Substitutions in a minibinder against an Ixodes secreted protein

The target is a putative conserved secreted protein from Ixodes.

Target sequence: MAIKKVALLCLALCSATARIRHGETDKCPPLDPNWEDKLDELFSALPADFPNAIPMGLFLDPDTDLGFMLGNTSFSGLAGLKPDRPYETFCRDSERVIQFSLRATEFLQLSIPWTMCSGLNGTIRTVAPLSRIEGQIHLNKTEGASKWVLESLEMVRLERQYITVDGMGSGAKTVIRWVDALMGGMTRVLWVNMSPIVISYALEDTARKVGISLKSTTKCLHYDS

Starting binder sequence: MSRAAILAFFAALREEQVQTARFRRANGSERALRTVYRLLEGSIDDDGRLTITLEMDSEYLPDGSEATEADDNRDLAAHSLERFREAIRAA

Predicted starting complex, target first:
């Protein structure tokens, strides 16, 4: 008797609270009952290493004065990405949004072989030991509550980074071009623009392995010239 | 290029450098990123191949407070290039 009356009271209070919300809140898809556990499972299953993280043949813009080809890239430390804040959820434009924050508990590292047309080759290695990543998962009414769309993945903190480039030639033109690239934003492109794309691919791959329906809206960088 | 010119250039890079650049993020918004960096290591091997290590700290700046990416990048690159040319001439 008391248990049934307490449960009915709790339901009535929840209904009263929902009654005072705006209509957009009422229109958003409900979350699956175990959505937090699913998200925890996804992040806990991230691999230690993610090979082939950047496609072969990617070239830096000629306006950065480097003509070279990037090889098969490796990304490590992804298994150390851990939620560092409670997940937040809200309704926006008829979509359910889940916002998350991941802190790197291990050094994130990119290792990228490079080759120039001259035949020179070497490696770009960069480390981001104090980093945080934020992102959003969206669900809309037409896709249903069990189809997640990963959006807005962003590296929001980058501290004490290192970048090492080896194998550069000492010809004046080559040295000038490398210096211009290093000083002009190579690390920014790698960590701000490319690493979210790589992590999005890793999240998609991991979701497939643990049975979560996740699509990423991964895009090539759009740069207004 | 002479080994001495390269080493002089590395010495100049050991001083702290600041770059601010604006870029479009994956979510479509624009932000400015300020990066403070300096050379930690610079070496030339027997074949004339260079190894360079930079240390960096980056932070996002508030909207509306920053120079454009193109202007900042060109100014910093031009400054570095000019110091490089001076090192070549002095060697």
């Amino acid at each position: 008797m008391a248990i049934k009356k307490v449960a009915l009271l709790c339901l009535a209070l929840c209904s009263a609270t929902a009654r005072i919300r705006h209509g957009e809140t009422d229109k958003c898809p409900p979350l699956d009952p175990n959505w937090e556990d699913k998200l925890d499972e996804l992040f806990s299953a991230l691999p230690a290493d993610f090979p082939n993280a950047i496609p072969m043949g990617l070239f830096l813009d000629p306006d950065t004065d480097l003509g070279f080809m990037l090889g098969n890239t490796s990304f490590s430390g992804l298994a150390g990405l851990k939620p560092d804040r409670p997940y937040e959820t809200f309704c926006r434009d008829s979509e359910r949004v889940i916002q998350f924050s991941l802190r790197a508990t291990e050094f994130l590292q990119l290792s990228i072989p490079w080759t120039m047309c001259s035949g020179l080759n070497g490696t770009i290695r960069t480390v981001a030991p104090l980093s945080r990543i934020e992102g959003q998962i969206h669900l809309n009414k037409t896709e249903g509550a069990s189809k997640w769309v990963l959006e807005s993945l962003e590296m929001v903190r980058l501290e004490r980074q290192y970048i090492t480039v080896d194998g550069m030639g000492s010809g004046a033109k080559t040295v000038i071009r490398w210096v211009d690239a290093l000083m002009g934003g190579m690390t920014r492109v790698l960590w701000v623009n490319m690493s979210p794309i790589v992590i999005s691919y890793a999240l998609e791959d991991t979701a497939r392995k643990v049975g979560i329906s996740l699509k990423s809206t991964t895009k090539c960088l759009h740069y207004d010239s | 290029m002479s080994r001495a010119a390269i080493l002089a250039f590395f010495a100049a890079l050991r001083e702290e450098q600041v770059q601010t650049a604006r870029f479009r993020r994956a979510n479509g918004s624009e932000r400015a990123l300020r990066t403070v960096y300096r050379l930690l290591e610079g070496s030339i091997d027997d074949d004339g191949r260079l190894t360079i290590t930079l240390e960096m700290d980056s932070e996002y700046l508030p909207d509306g407070s920053e120079a454009t990416e193109a202007d900042d990048n060109r100014d910093l690159a031009a400054h570095s290039l000019e110091r490089f040319r001076e090192a070549i001439r002095a060697a």

All structures and outcomes described here are computed predictions, not experimental measurements.

Round 1. What does R49Y, on the binder's third strand, do to the starting design?

Prediction: Affinity is expected to fall, so Arg49 stays. Tyrosine lies against the target's Leu120 and Gly167 just as arginine does, while binder Met1 loses touch with target Val175. The local contacts do not explain the drop.

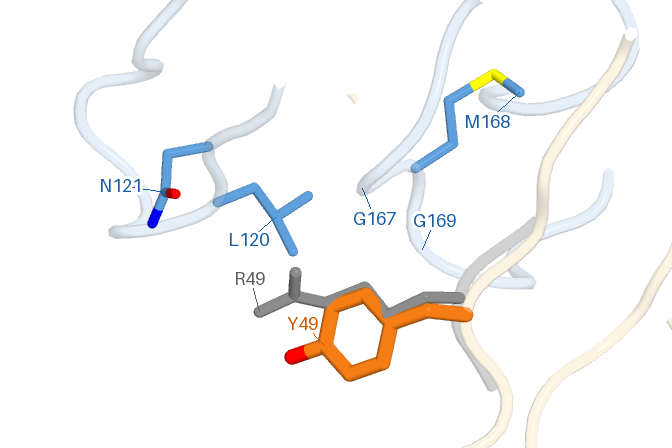
R49Y, with the old side chain gray, the new one orange, and target residues including Leu120 and Gly167 blue. Only one of the repeated predictions is pictured each time, with dashes for its possible hydrogen bonds; only those that persist from model to model count as bonds in the text.

Round 2. How does the binder fare with F9L in its first helix and D57V on its third strand?

Prediction: Predicted affinity rises, and both substitutions are carried forward. Phe9 rests on target Val179, whereas Leu9 only grazes it and Val175. Val57 trades aspartate's hydrogen bond to the backbone of target Arg160 for packing. In the shifted pose, binder Glu55 gains a salt bridge to target Arg160 and a hydrogen bond to target Tyr162. Neither substitution can be credited alone.

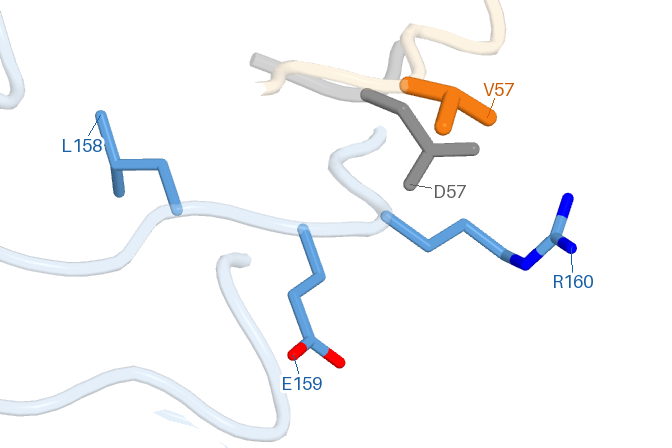
D57V beside target Leu158, Glu159 and Arg160.

Round 3. What follows when L54F puts an aromatic ring on the third strand?

Prediction: Predicted affinity stays close to that of the best design so far, and Leu54 is retained. The backbone hydrogen bond to target Ile163 survives a shift in pose, while packing moves from target Ile163 and Leu182 to Leu182 and Met183. This nonpolar patch seems to accept either side chain.

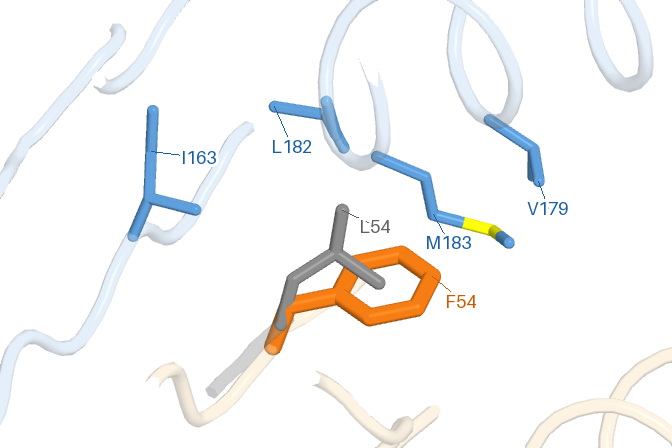
L54F among target Ile163, Val179, Leu182 and Met183.

Round 4. What happens when T51V and T53L make two third-strand threonines nonpolar?

Prediction: The pair is expected to reduce affinity sharply and is dropped. Before the change, Thr51 lies against target Asp166 and Thr53 hydrogen-bonds to target Thr164. Afterward the binder cannot be placed reliably. Losing hydroxyls opposite polar residues is a plausible cause, though the two effects cannot be separated.

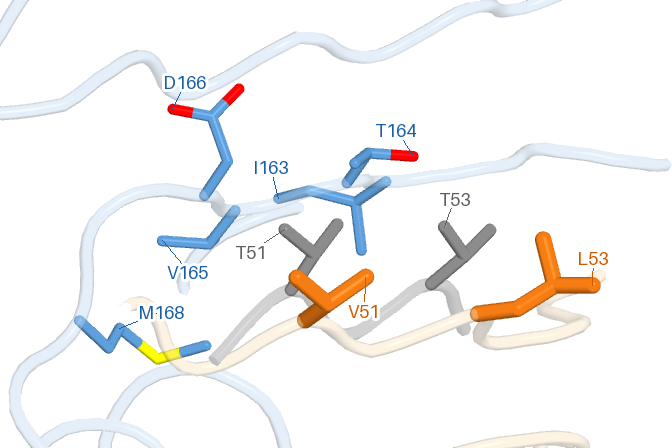
T51V and T53L laid onto the earlier pose, near target Thr164 and Asp166.

Round 5. How do R49W and E55Y, both on the third strand, affect binding?

Prediction: Predicted affinity falls steeply, and neither is kept. The variant's pose is too uncertain to assign contacts. Tyrosine cannot reproduce Glu55's salt bridge to target Arg160, and tryptophan may fit poorly where Arg49 meets target Leu120 and Gly167. Either or both could be responsible.

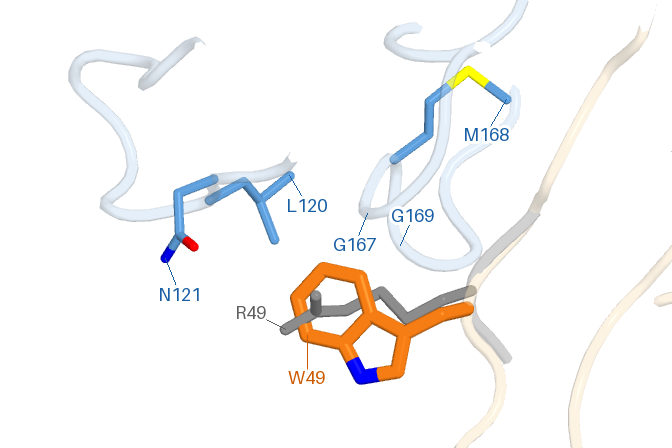
R49W with target Leu120, Asn121 and Gly167.

Round 6. What comes of combining L54Q and V57W on the same strand?

Prediction: A large loss of affinity is expected, so the pair is discarded. The binder takes a different pose, with the backbone of Gln54 pairing with target Gln161 instead of Ile163. Hydrogen bonds to target Gln161 and Thr187 replace leucine's nonpolar packing. Trp57 gives up valine's contact with target Arg160 and only brushes Arg157 and Leu158. The strand appears to have slipped out of register.

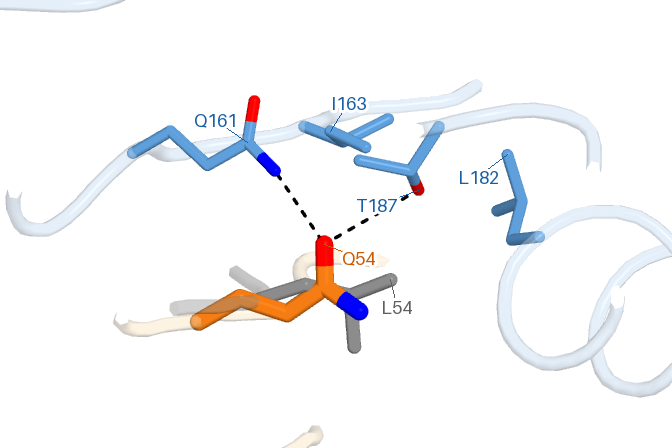
L54Q near target Gln161, Ile163 and Thr187, with the old binder laid onto the new pose.

Round 7. What is the effect of Q17W on the first strand?

Prediction: Predicted affinity hardly moves, and Gln17 remains. Glutamine has no stable partner in the best design so far, while tryptophan reaches target Met183. Binder Gln19, however, loses its hydrogen bond to that residue's backbone, which may cancel the gain.

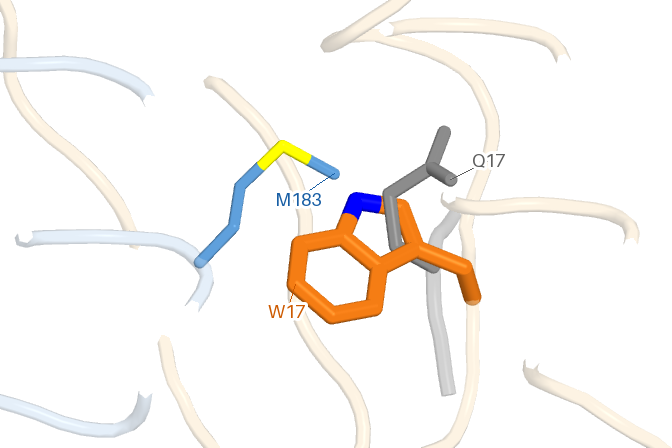
Q17W next to target Met183.

Round 8. How does the third strand respond to L54I with E59D?

Prediction: No clear change in affinity is expected, and the pair is set aside. Ile54 keeps the backbone bond to target Ile163 and sits against Leu182 and Met183. Neither acid at binder position 59 has a lasting contact. As the pose shifts, the binder's Arg74, Leu76 and Ala77 take over target contacts from its Arg25, Leu33 and Phe23, apparently an even exchange.

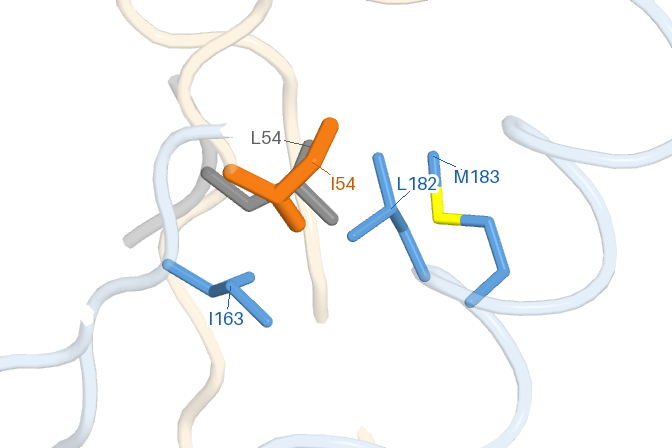
L54I with target Ile163, Leu182 and Met183.

Round 9. What about F23Y on the first strand together with L33Q on the second?

Prediction: Predicted affinity is about level, so neither is adopted. Phe23 touches target Val192, whereas Tyr23 lies on target Arg188, the former partner of Leu33. Gln33 only skims that arginine and target Leu158. The pose shifts and binder Ser58 and Tyr60 lose hydrogen bonds, with little apparent net cost.

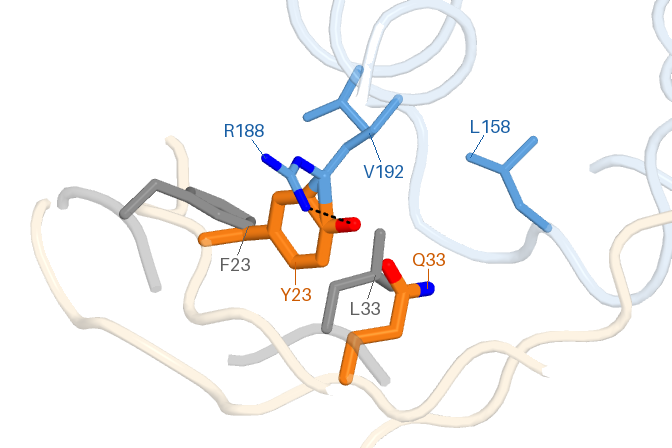
F23Y and L33Q near target Leu158, Arg188 and Val192.

Round 10. What does a negative charge from S58D do on the third strand?

Prediction: Affinity is expected to hold steady, and Ser58 stays. Serine's backbone pairing with target Glu159 and hydrogen bond to target Gln161 give way to a salt bridge with target Arg188. The pose shifts, and gains and losses seem to balance.

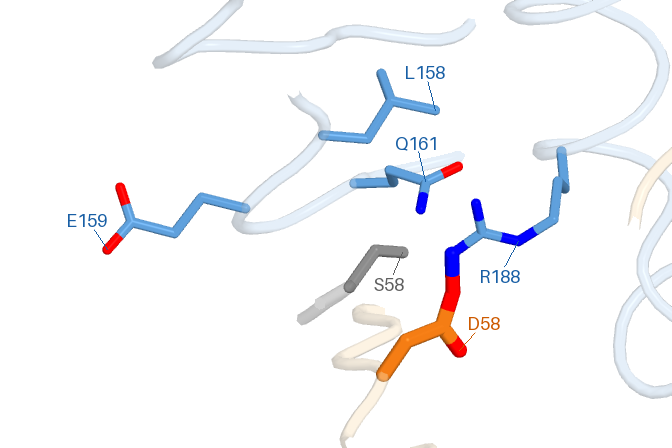
S58D with target Glu159, Gln161 and Arg188.

Round 11. How does a positive charge from L54K fare in the middle of that strand?

Prediction: This substitution is expected to reduce affinity and is not kept. In a shifted pose, Lys54 holds the backbone bond to target Ile163 and forms a salt bridge with target Asp180, but leucine's packing on Ile163 and Leu182 is gone. The charge pair probably cannot repay the lost hydrophobic contact.

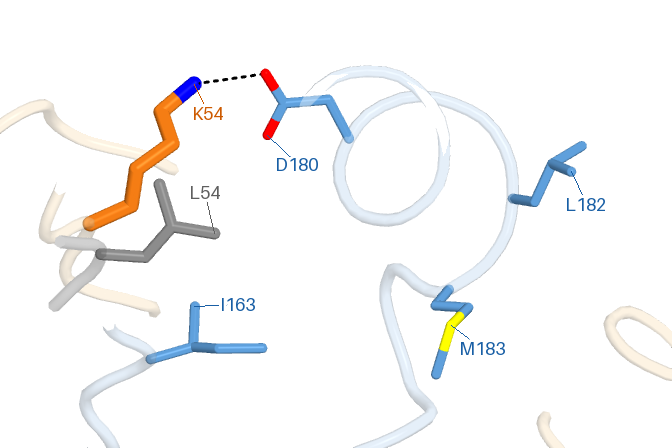
L54K among target Ile163, Asp180, Leu182 and Met183.

Round 12. What results from S80A in the binder's second helix?

Prediction: S80A is expected to enhance affinity and joins the best design so far. Serine makes no consistent contact, whereas alanine settles against target Gly185 and Met186, a surface that likely suits a methyl group better than a hydroxyl. The pose also shifts, bringing binder Ile6 onto target Gly171 and binder Leu9 onto target Ala172 and Val175, while binder Met1 loses contacts.

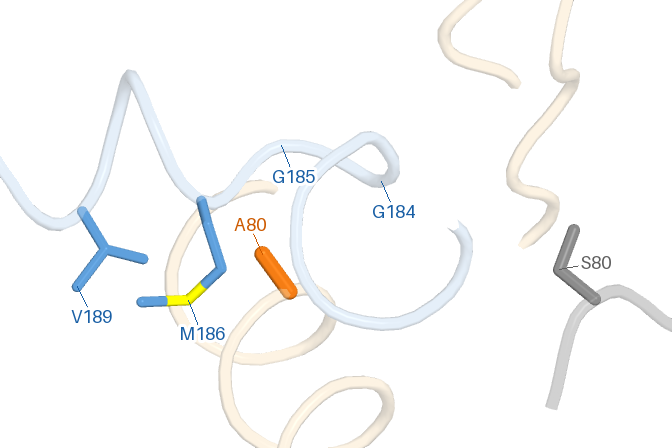
S80A near target Gly185 and Met186, with the old binder laid onto the new pose.

Round 13. What does I6H change in the first helix?

Prediction: Predicted affinity rises, and His6 is carried forward. Isoleucine leans on target Gly171 and Ala172, while histidine hydrogen-bonds to the Gly171 backbone. Glycine leaves its backbone accessible, which may favor a polar partner. Contacts also change elsewhere, so this bond may not be the whole explanation.

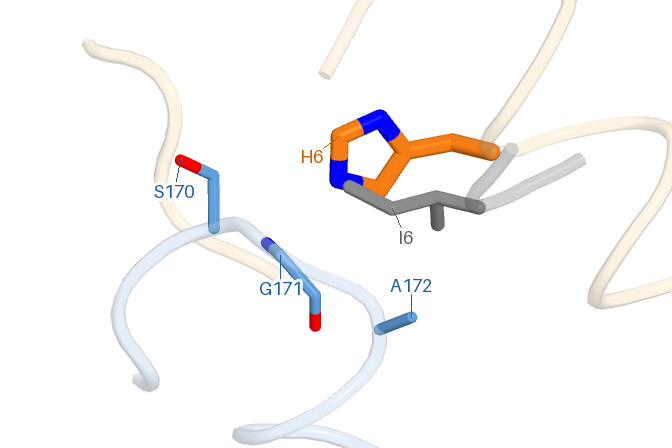
I6H beside target Ser170, Gly171 and Ala172.

Round 14. How does A87S, in the second helix, turn out?

Prediction: Predicted affinity falls a long way, so Ala87 is retained. Alanine nestles against target Ala181, but serine leaves it and scarcely reaches target Gln109. In the shifted pose, binder Gln19 and Ala21 lose their contacts with target Asp180, Met183 and Gly184. A hydroxyl is probably costly to bury in this snug nonpolar spot.

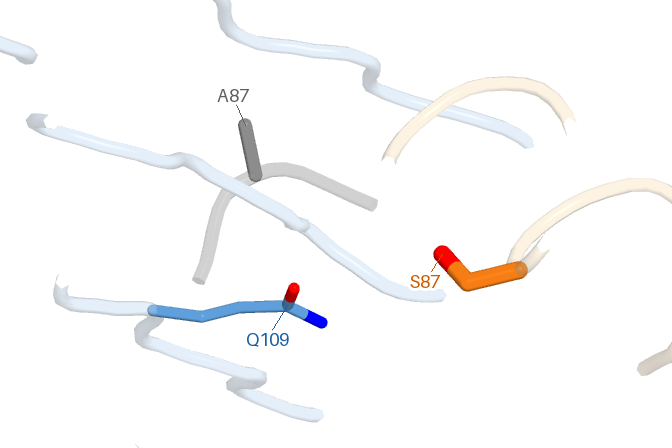
A87S and target Gln109, with the old binder laid onto the new pose.

Round 15. What happens with R89K, near the end of the same helix?

Prediction: Expected affinity is essentially unchanged, and Arg89 remains. Arginine only grazes target Asp65 and Leu66, and lysine finds no regular partner. The position seems peripheral to the interface.

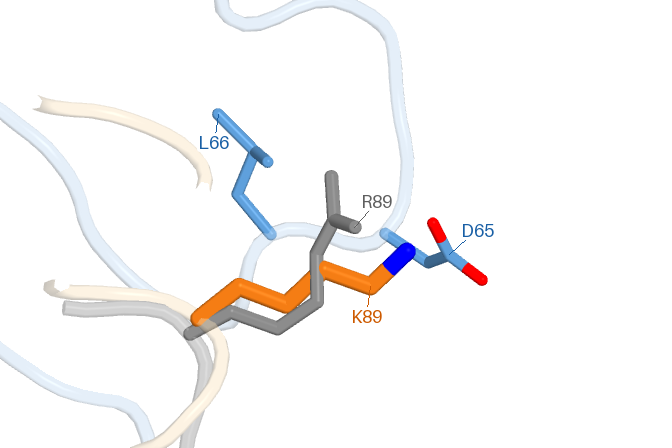
R89K with target Asp65 and Leu66.

Round 16. What does L54F do now that the binder carries Ala80 and His6?

Prediction: Predicted affinity again stays about the same, and Leu54 is kept. Both residues pair with the backbone of target Ile163 and press on target Val179 and Met183. The ring brings no evident advantage, and binder Gln19 and Arg83 lose their bonds to target Asp180.

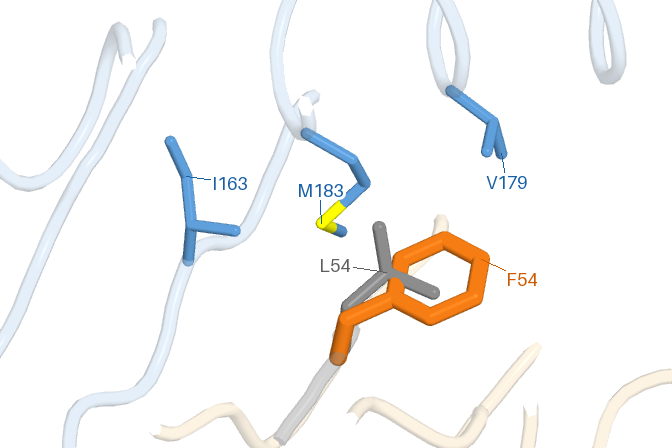
L54F among target Ile163, Val179 and Met183.

Round 17. What is the outcome of R49M on the third strand?

Prediction: Methionine is expected to reduce affinity greatly, so Arg49 stays. Met49 still touches target Gly167 but exchanges target Leu120 for Gly169. Next door, binder Leu50 loses its backbone bond to target Met168 and its packing on Met168 and Gly169. Since tyrosine also fares worse, arginine's reach or charge may help seat this end of the strand.

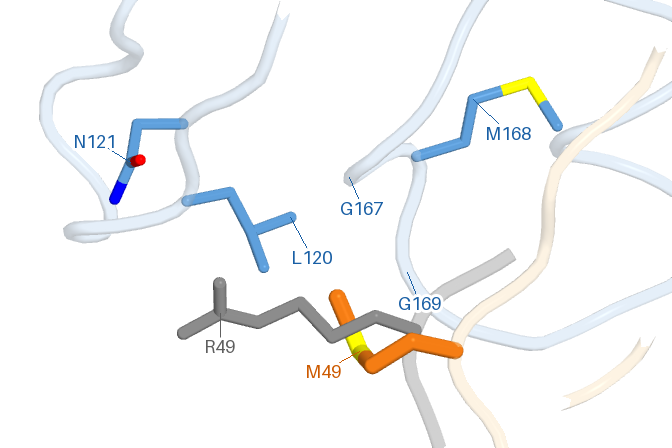
R49M near target Leu120, Gly167, Met168 and Gly169.

The best design overall carries I6H, F9L, D57V and S80A. Its predicted affinity is far above that of the start, and its interface is modelled with confidence.

Final binder sequence: MSRAAHLALFAALREEQVQTARFRRANGSERALRTVYRLLEGSIDDDGRLTITLEMVSEYLPDGSEATEADDNRDLAAHALERFREAIRAA

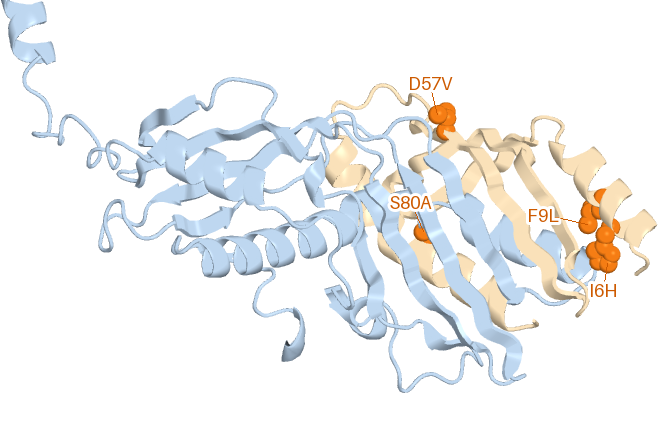
The final complex, with the target pale blue, the binder pale orange and the side chains that differ from the start as orange spheres.

The predictions favor a binder whose third strand pairs, through the backbones of Leu50, Ile52, Leu54 and Met56, with the target's strand from Gln161 to Met168. Binder position 54 calls for a hydrophobic side chain such as leucine or phenylalanine, and position 49 does best with arginine. Binder Thr51, Thr53 and Glu55 suit target Asp166, Thr164 and Arg160, although the evidence for them, as for Leu9 and Val57, comes only from paired substitutions.

On the binder's helices, the predictions favor alanine at 80 and 87, nonpolar Phe84 and Ile88 against target Phe68 and Trp178, and a hydrogen-bonding histidine at 6. They weigh against serine at 80 or 87, lysine at 54, replacing Arg49, and making both strand threonines nonpolar at once.